# Substitutions in a minibinder against a carboxymuconolactone decarboxylase family protein

The binder covered a mostly helical surface on a carboxymuconolactone decarboxylase family protein from Chitiniphilus, where small and hydrophobic side chains lay among aromatic, polar and charged ones. All structures and changes in binding described here were computed, and none was measured.

Target sequence: MRRTPTTSFHDAAHDTYQALLATSATLARGVLGPRLIELVNLRISQINGCAYCVDMHARDLLAQGCDWQWVNSVVTWHEVDFYTEAERAALGWAEAVTTLARHGRDDAYAALLPHFDERARAELTFVAAVMNTWNRMAITLESQVARAPELPRPAR

Starting sequence of the 85-residue binder: MKLSKEDRKVLLAAAKEKIRSGGLGKPTPPVRKVLAKILAEANPDSDSDIAVISIRDEETGELYNIAVWVDDETGEYDFWIRVYA

Predicted structure:
């Protein structure tokens, strides 16, 4: 049974909602850049099973000019060689932050060191933690996904 | 804060275009004027250099959330958008 969407958390807890948006915007203007942030966001959303967020982040990547196969393969990124070593390190860390599994977490963090300085590693960790928060809000409060079968055109 | 009807139309159109481009692109001069108003009217007691405004698309019911700032190094206005239904 779906909840009625007329009283959304955006309205009911407006100040908190806007503070979380400002946090996301701060990260978006940070050192990682939009492609890496959306790549990590998509993977986390797949792990958590957030349909609203998977749709949004996949469309954002397509609009940025990532091709369909590249985007579609993120769910199985271990099995393909489409991602740079920095992107693979970020994906691995994003998974570690999301699952909080003790095994492999130290290795996932170590993989960041050649590619990300201290600020970038902190921002990446915040990106992952914040995306998990958005996934929880969207899943538990049942954000709706409208049918939109046309894919975004890539930006250059 | 409250934007004029014309400023809301300008901002909504710019938000839709930025989403279509995957978040890329700089604001045009008319958009920059609206972003400047949003920042100028932000709470002066806040330490945050980001202002957030929400505008509803009256045709679709979608809520557009727009964060606005000025890059301290370049002086350029920029904005970031998330949409919720």
């Amino acid at each position: 049974m779906r909840r009625t969407p007329t009283t959304s958390f955006h309205d009911a807890a407006h100040d908190t909602y806007q503070a979380l948006l400002a946090t996301s915007a701060t990260l978006a203007r940070g050192v990682l850049g939009p492609r890496l942030i959306e790549l990590v966001n998509l993977r986390i959303s797949q792990i958590n099973g957030c349909a609203y967020c998977v749709d949004m982040h996949a469309r954002d990547l397509l609009a940025q000019g990532c091709d369909w196969q590249w985007v579609n393969s993120v769910v199985t990124w271990h099995e393909v060689d489409f991602y740079t070593e920095a992107e693979r390190a970020a994906l691995g860390w994003a998974e570690a932050v999301t699952t909080l599994a003790r095994h492999g977490r130290d290795d996932a963090y170590a993989a960041l060191l050649p590619h990300f300085d201290e600020r970038a590693r902190a921002e990446l960790t915040f990106v992952a933690a914040v995306m998990n928060t958005w996934n929880r809000m969207a899943i538990t409060l049942e954000s709706q996904v409208a049918r939109a079968p046309e894919l975004p055109r890539p930006a250059r | 804060m409250k934007l004029s009807k014309e400023d809301r139309k300008v901002l909504l159109a710019a938000a839709k275009e930025k989403i279509r481009s995957g978040g890329l692109g700089k604001p045009t001069p008319p958009v920059r004027k609206v972003l400047a108003k949003i920042l100028a009217e932000a709470n002066p007691d806040s330490d945050s250099d980001i202002a957030v405004i929400s505008i509803r698309d009256e045709e679709t019911g979608e809520l557009y959330n727009i964060a606005v700032w000025v890059d301290d190094e370049t002086g350029e206005y920029d904005f970031w958008i998330r949409v919720y239904a």

At the outset, the binder's three strands lay against the helical stretch from target Tyr17 to Arg29. The third strand also reached target Tyr52, Met56 and Asp60, while a loop met target Gln64. Each design was made from, and compared with, the best one so far, called the working design.

## Design 1: aspartate 49 to glutamate

Following substitution of aspartate 49 to glutamate, predicted binding was essentially unaltered. In a binder loop, Asp49 had formed a salt bridge with target Arg29, whereas the longer glutamate only grazed that residue. Keeping the charge thus failed to preserve the bridge, apparently at little cost. Aspartate was retained.

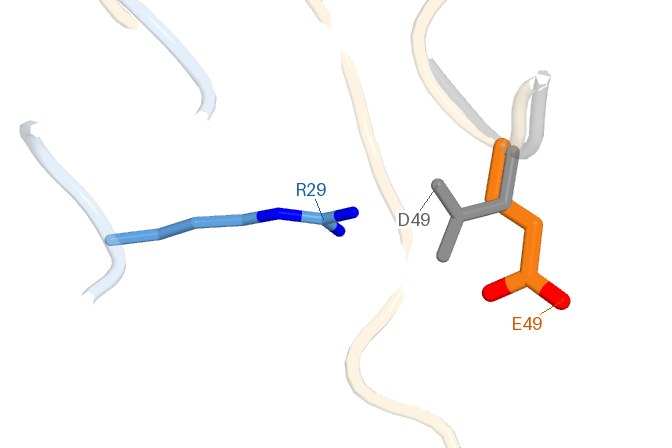
Aspartate 49 to glutamate beside target Arg29, with the old side chain in gray, the new one in orange and the target in blue. The close-ups each come from a single predicted structure, whose polar contacts are dashed; the text goes by what most predictions agree on, which may be fewer bonds.

## Design 2: serine 21 to threonine, valine 52 to serine, arginine 56 to phenylalanine

Judged against the working design, the variant with serine 21 to threonine, valine 52 to serine and arginine 56 to phenylalanine had a far looser predicted hold. It could not be placed reliably on the target. On the binder's first strand, Val52 had rested against target Gln18 and Ala22, and Arg56 had paired with target Asp11; Ser21, in the first helix, was peripheral. Placing a polar serine at a packing site may have been costly, but its effect was not isolated.

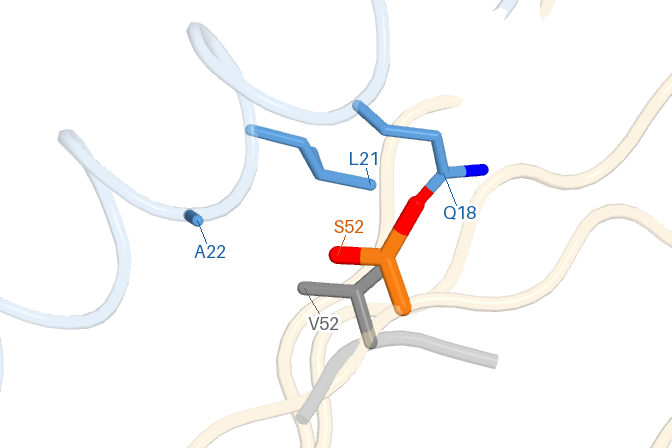
Valine 52 to serine, with target Gln18, Leu21 and Ala22.

## Design 3: alanine 67 to tryptophan

What alanine 67 to tryptophan did to predicted binding was reduce it. Ala67, on the binder's second strand, had lightly touched target Ala25, and the variant yielded no dependable bound structure. There was probably too little room for an indole ring between strand and helix.

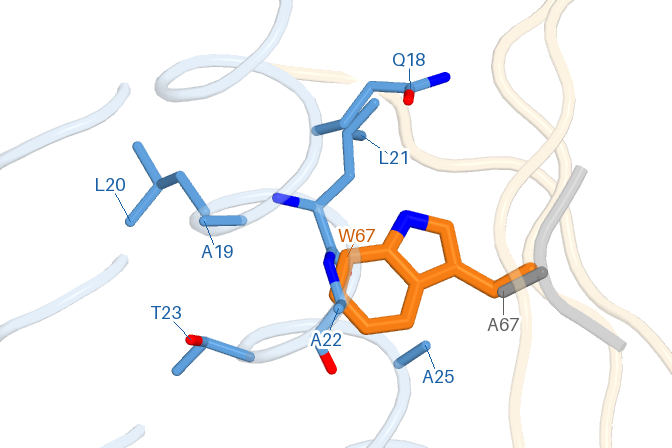
Alanine 67 to tryptophan laid onto the earlier pose, with target residues including Leu21, Ala22 and Ala25.

## Design 4: valine 52 to leucine, leucine 63 to isoleucine, alanine 85 to leucine

With valine 52 to leucine, leucine 63 to isoleucine and alanine 85 to leucine in place, the binder was predicted to bind about as well as before. Leu52 added target Leu21 to valine's contacts, Ile63 on the second strand stayed against target His10, and the terminal Leu85 merely brushed target Ser8. Binder Arg56 lost its salt bridge with target Asp11. Small gains and losses may have cancelled, and none of the substitutions was kept.

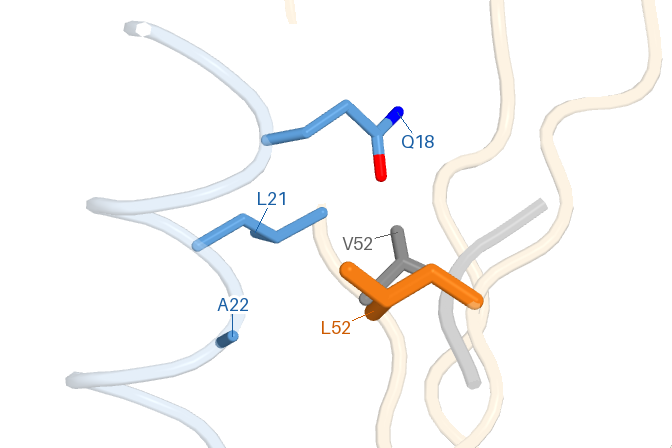
Valine 52 to leucine, with target Gln18, Leu21 and Ala22.

## Design 5: asparagine 65 to phenylalanine, tyrosine 84 to glutamate

Given asparagine 65 to phenylalanine and tyrosine 84 to glutamate, the binder was expected to bind much the same. On the second strand, Phe65 gave up asparagine's hydrogen bond to target Tyr17 but extended its packing from target Tyr17 and Leu21 to His10. On the third, Glu84 lost tyrosine's contacts with target Tyr52 and Trp134, yet lay against target His10 and Tyr17 and hydrogen-bonded to the latter, perhaps in compensation. Neighbouring contacts also shifted, and the working design stood.

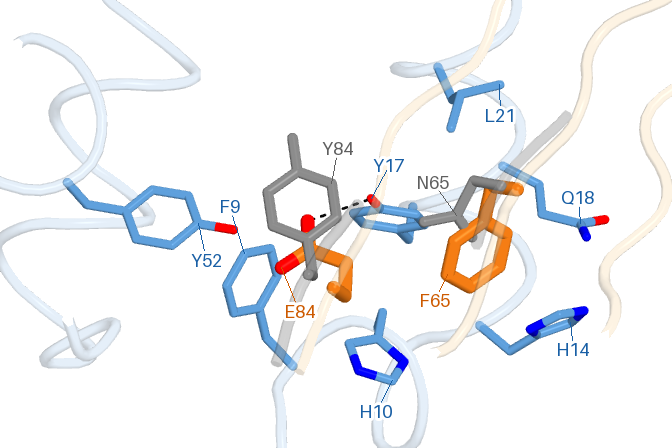
Tyrosine 84 to glutamate and asparagine 65 to phenylalanine, with target residues including His10, Tyr17, Leu21 and Tyr52.

## Design 6: alanine 42 to leucine, valine 52 to isoleucine

After the substitutions alanine 42 to leucine and valine 52 to isoleucine, predicted binding was enhanced. Ile52 kept valine's contacts with target Gln18 and Ala22 and also reached Leu21, while position 42, in the binder's second helix, made no lasting contact before or after. Leucine at 52 had reached the same residues without a net gain, so isoleucine's strand-favoring branched shape, or an effect of Leu42 within the binder, may have mattered. Both substitutions entered the working design.

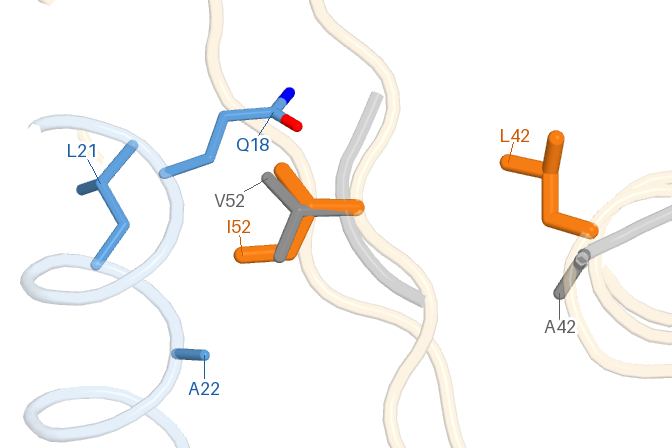
Valine 52 to isoleucine and alanine 42 to leucine, with target Gln18, Leu21 and Ala22.

## Design 7: arginine 82 to methionine

Compared with the working design, the arginine 82 to methionine variant had a much weaker computed hold. Arg82, on the third strand, had lain against target Leu21 and Met56 while forming salt bridges with target Glu38 and Asp60. Methionine, which gave no credible complex, can mimic arginine's nonpolar stem but not its charged tip, suggesting that the tip was important.

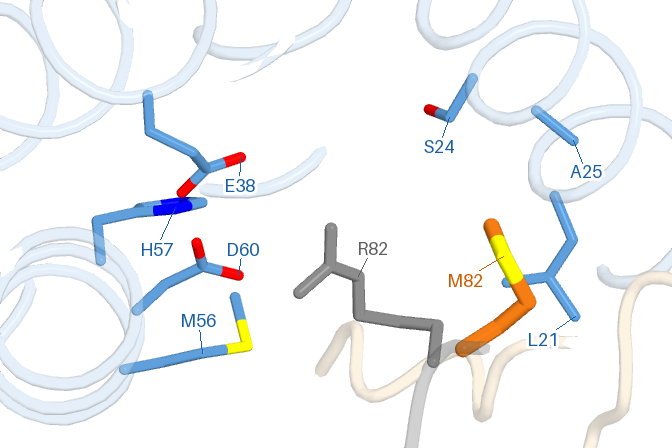
Arginine 82 to methionine, with target residues including Leu21, Glu38, Met56 and Asp60.

## Design 8: glycine 22 to alanine, aspartate 49 to asparagine, isoleucine 50 to methionine

The effect of glycine 22 to alanine, aspartate 49 to asparagine and isoleucine 50 to methionine was to reduce predicted binding. All lay in binder loops. Ala22 leaned on target Gln64 without glycine's backbone hydrogen bond, and neutral Asn49 lost the salt bridge to target Arg29. Met50 still met target Ala25 and Arg29 but exchanged Thr26 for Ala22. Since losing the bridge had been tolerated in design 1, positions 22 and 50 were plausible causes, though removing the charge could also have contributed.

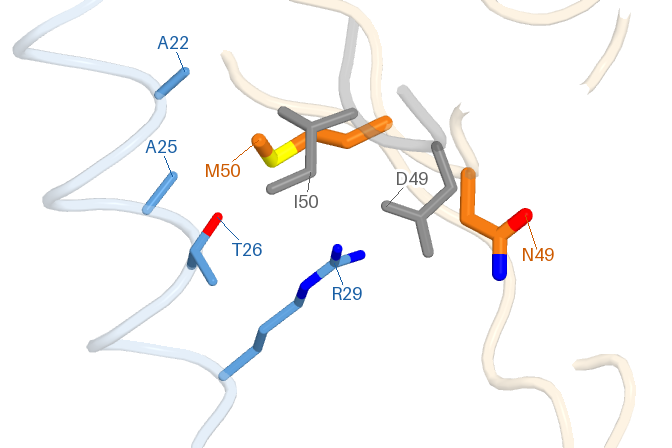
Isoleucine 50 to methionine and aspartate 49 to asparagine, with target Ala22, Ala25, Thr26 and Arg29.

## Design 9: glycine 22 to glutamine, isoleucine 50 to phenylalanine, asparagine 65 to threonine

Carrying glycine 22 to glutamine, isoleucine 50 to phenylalanine and asparagine 65 to threonine, the binder was predicted to bind far worse. Its placement was uncertain, so only the former contacts offered clues. The substitutions may have disrupted the hydrogen bonds to target Gln64 and Tyr17, and a rigid ring may have fitted poorly where Ile50 had met target Ala25, Thr26 and Arg29.

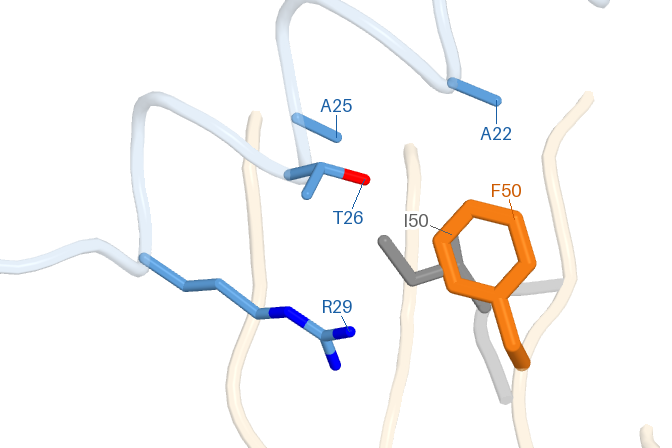
Isoleucine 50 to phenylalanine laid onto the earlier pose, with target Ala22, Ala25, Thr26 and Arg29.

## Design 10: arginine 20 to lysine, arginine 82 to valine

When given arginine 20 to lysine and arginine 82 to valine, the binder was expected to bind much more weakly. No trustworthy complex emerged. Arg20, in the first helix, had only skimmed the target, and lysine preserved its charge. The likelier cause, consistent with design 7, was Val82, which had neither the reach nor the charge to pair with target Glu38 and Asp60.

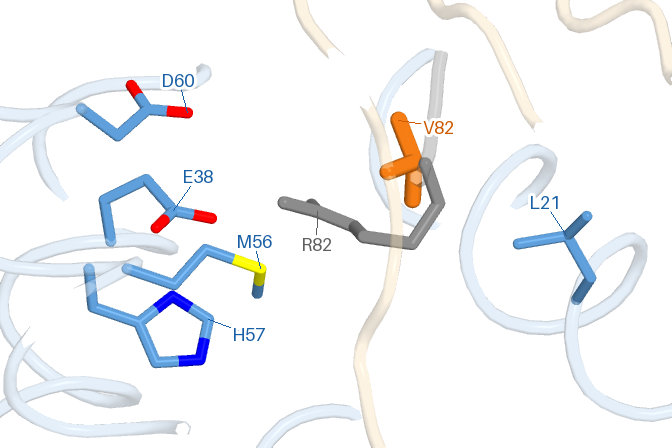
Arginine 82 to valine, with target Leu21, Glu38, Met56, His57 and Asp60.

## Design 11: isoleucine 19 to methionine, serine 21 to isoleucine, glycine 22 to serine

Following isoleucine 19 to methionine, serine 21 to isoleucine and glycine 22 to serine, computed binding was reduced. Met19 remained marginal, Ile21 settled against target Ala155, and Ser22 met target Ala63 and Gln64, while the binder's C-terminal end gained contacts. As with alanine at 22, however, the backbone hydrogen bond to target Gln64 disappeared. Glycine may have allowed a loop conformation worth more than the added packing.

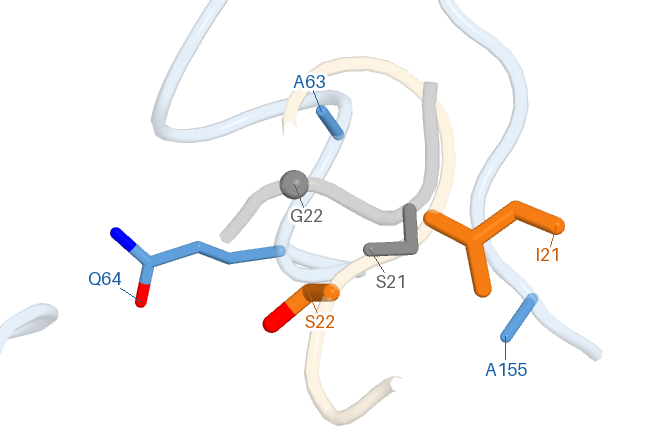
Glycine 22 to serine and serine 21 to isoleucine beside target Ala63, Gln64 and Ala155, with the old binder laid onto the new pose.

## Design 12: serine 54 to methionine, arginine 82 to leucine, tyrosine 84 to asparagine

Relative to the working design, the variant with serine 54 to methionine, arginine 82 to leucine and tyrosine 84 to asparagine had a far looser modelled grip. It adopted no reliable pose. Ser54, on the first strand, had scarcely met target Gln18, whereas Tyr84 had nestled among target Tyr17, Tyr52 and Trp134. Removing binder Arg82 could again have sufficed, although the other substitutions may have added to the loss.

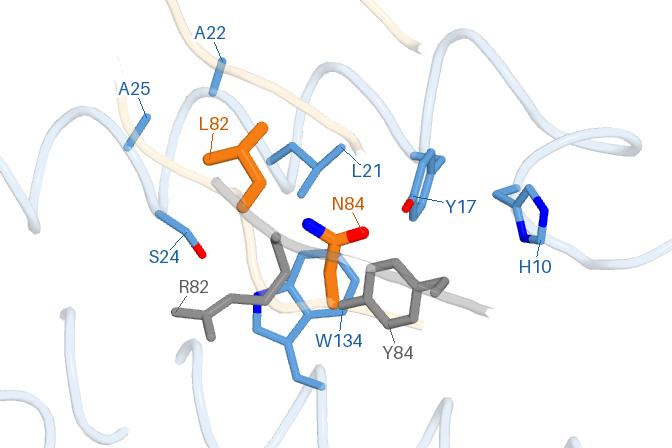
Tyrosine 84 to asparagine and arginine 82 to leucine laid onto the earlier pose, with target residues including Tyr17, Leu21 and Trp134.

## Design 13: isoleucine 50 to lysine, serine 54 to alanine, leucine 63 to methionine

Together, isoleucine 50 to lysine, serine 54 to alanine and leucine 63 to methionine greatly reduced predicted binding. The bound arrangement was unresolved. Lysine put a positive charge where Ile50 had lain against target Arg29, making repulsion and lost packing a reasonable explanation. The other substitutions, near target Gln18 and His10, were chemically milder but were not tested alone.

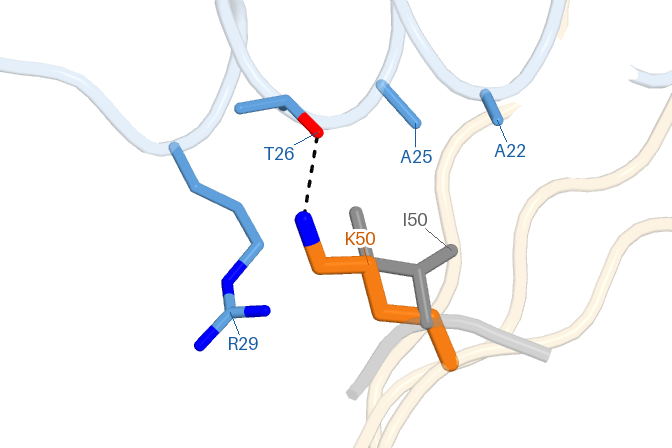
Isoleucine 50 to lysine, with target Ala22, Ala25, Thr26 and Arg29.

## Design 14: arginine 56 to lysine

With arginine 56 to lysine in place, the binder's predicted affinity stayed about the same. The shorter lysine lost the salt bridge to target Asp11 and found no stable partner, suggesting that this bridge contributed little. Arginine was retained.

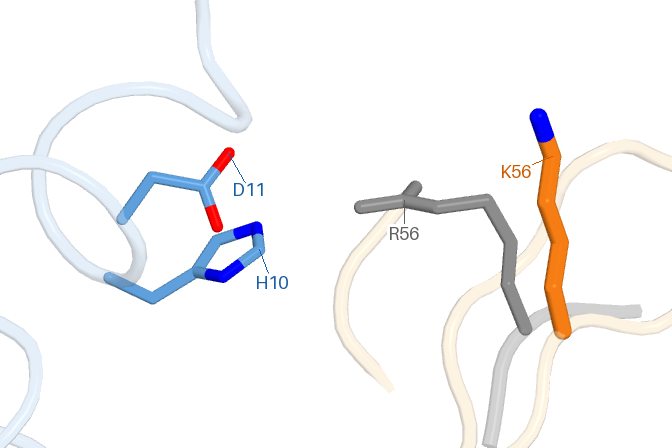
Arginine 56 to lysine, with target His10 and Asp11.

## Design 15: isoleucine 19 to arginine

Given isoleucine 19 to arginine, the binder was expected to bind better. In the first helix, Ile19 had grazed target Asp60 and Ala63; Arg19 grazed only Asp60, and binder Tyr84 lost its packing against target Tyr52. These contacts did not explain the gain, although longer-range attraction to the target aspartate was possible. Arg19 joined the working design.

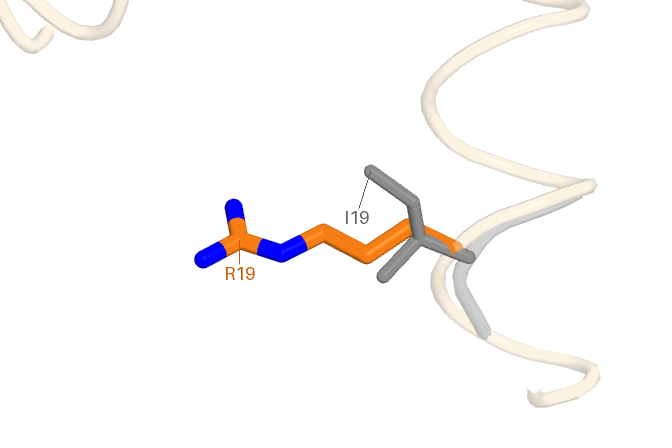
Isoleucine 19 to arginine, with no target residue near enough to be drawn.

## Design 16: leucine 39 to phenylalanine, tyrosine 84 to glutamate, alanine 85 to asparagine

Following leucine 39 to phenylalanine, tyrosine 84 to glutamate and alanine 85 to asparagine, predicted binding was enhanced. Tyr84 had by then rested on target Phe9 and His10, whereas Glu84 lay against target Tyr17 and hydrogen-bonded to it. Ala85 had hardly reached target Tyr52, but Asn85 made a backbone hydrogen bond to target His10 and also bonded to the backbone of target Gln144. Position 39, in the second helix, had no persistent target contact in either form. The new polar contacts plausibly helped, though no substitution was isolated, and all were kept.

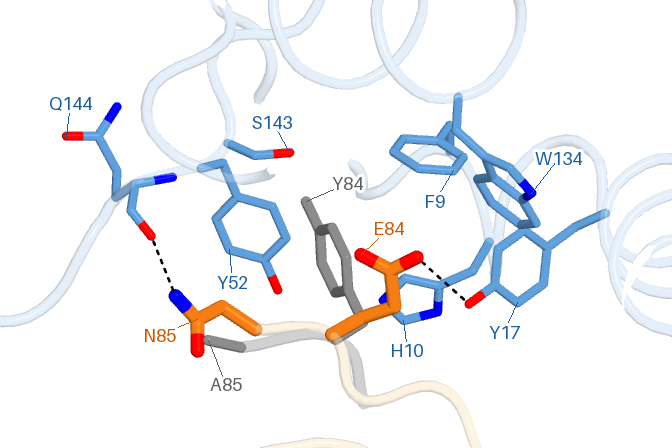
Tyrosine 84 to glutamate and alanine 85 to asparagine, with target residues including Phe9, His10, Tyr17 and Gln144.

## The resulting binder and the target's preferences

Design 16 was the best overall, with far better predicted binding than the start and a confidently modelled interface. It had acquired Arg19, Phe39, Leu42, Ile52, Glu84 and Asn85.

Final sequence: MKLSKEDRKVLLAAAKEKRRSGGLGKPTPPVRKVLAKIFAELNPDSDSDIAIISIRDEETGELYNIAVWVDDETGEYDFWIRVEN

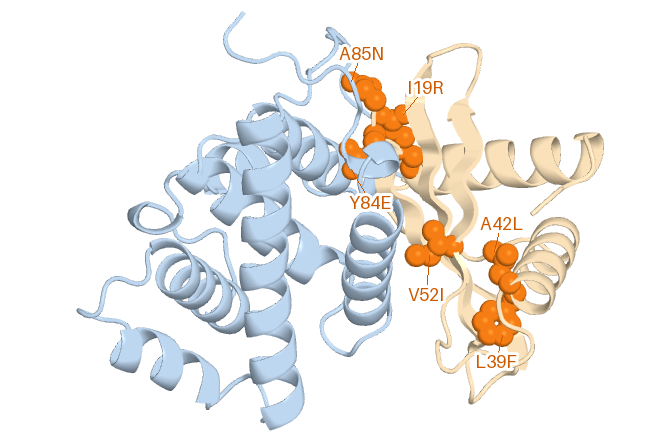
The whole final complex, with the target in pale blue, the binder in pale orange and side chains differing from the start as orange spheres.

The predictions favored branched hydrophobic side chains, binder Ile50 and Ile52, against the target helix from Gln18 to Arg29, alongside binder Trp69 and Trp80, which were never varied. Around this core they favored hydrogen bonds: binder Gly22 with target Gln64, binder Asn65 and Glu84 with target Tyr17, and binder Asn85 with target His10 and Gln144. Arginine was preferred at binder positions 19 and 82. Every design lacking Arg82 was predicted to bind far worse, although in the final complex it lay against target Leu21 and Trp134 without its earlier salt bridges, so its value may extend beyond charge pairing.

The salt bridges from binder positions 49 and 56 appeared dispensable. The predictions argued against a hydrophobic replacement at binder position 82 and a bulky ring at 67. Less certainly, because these substitutions came with others, they also disfavored replacing Gly22, placing lysine, phenylalanine or methionine at 50, and placing serine at 52.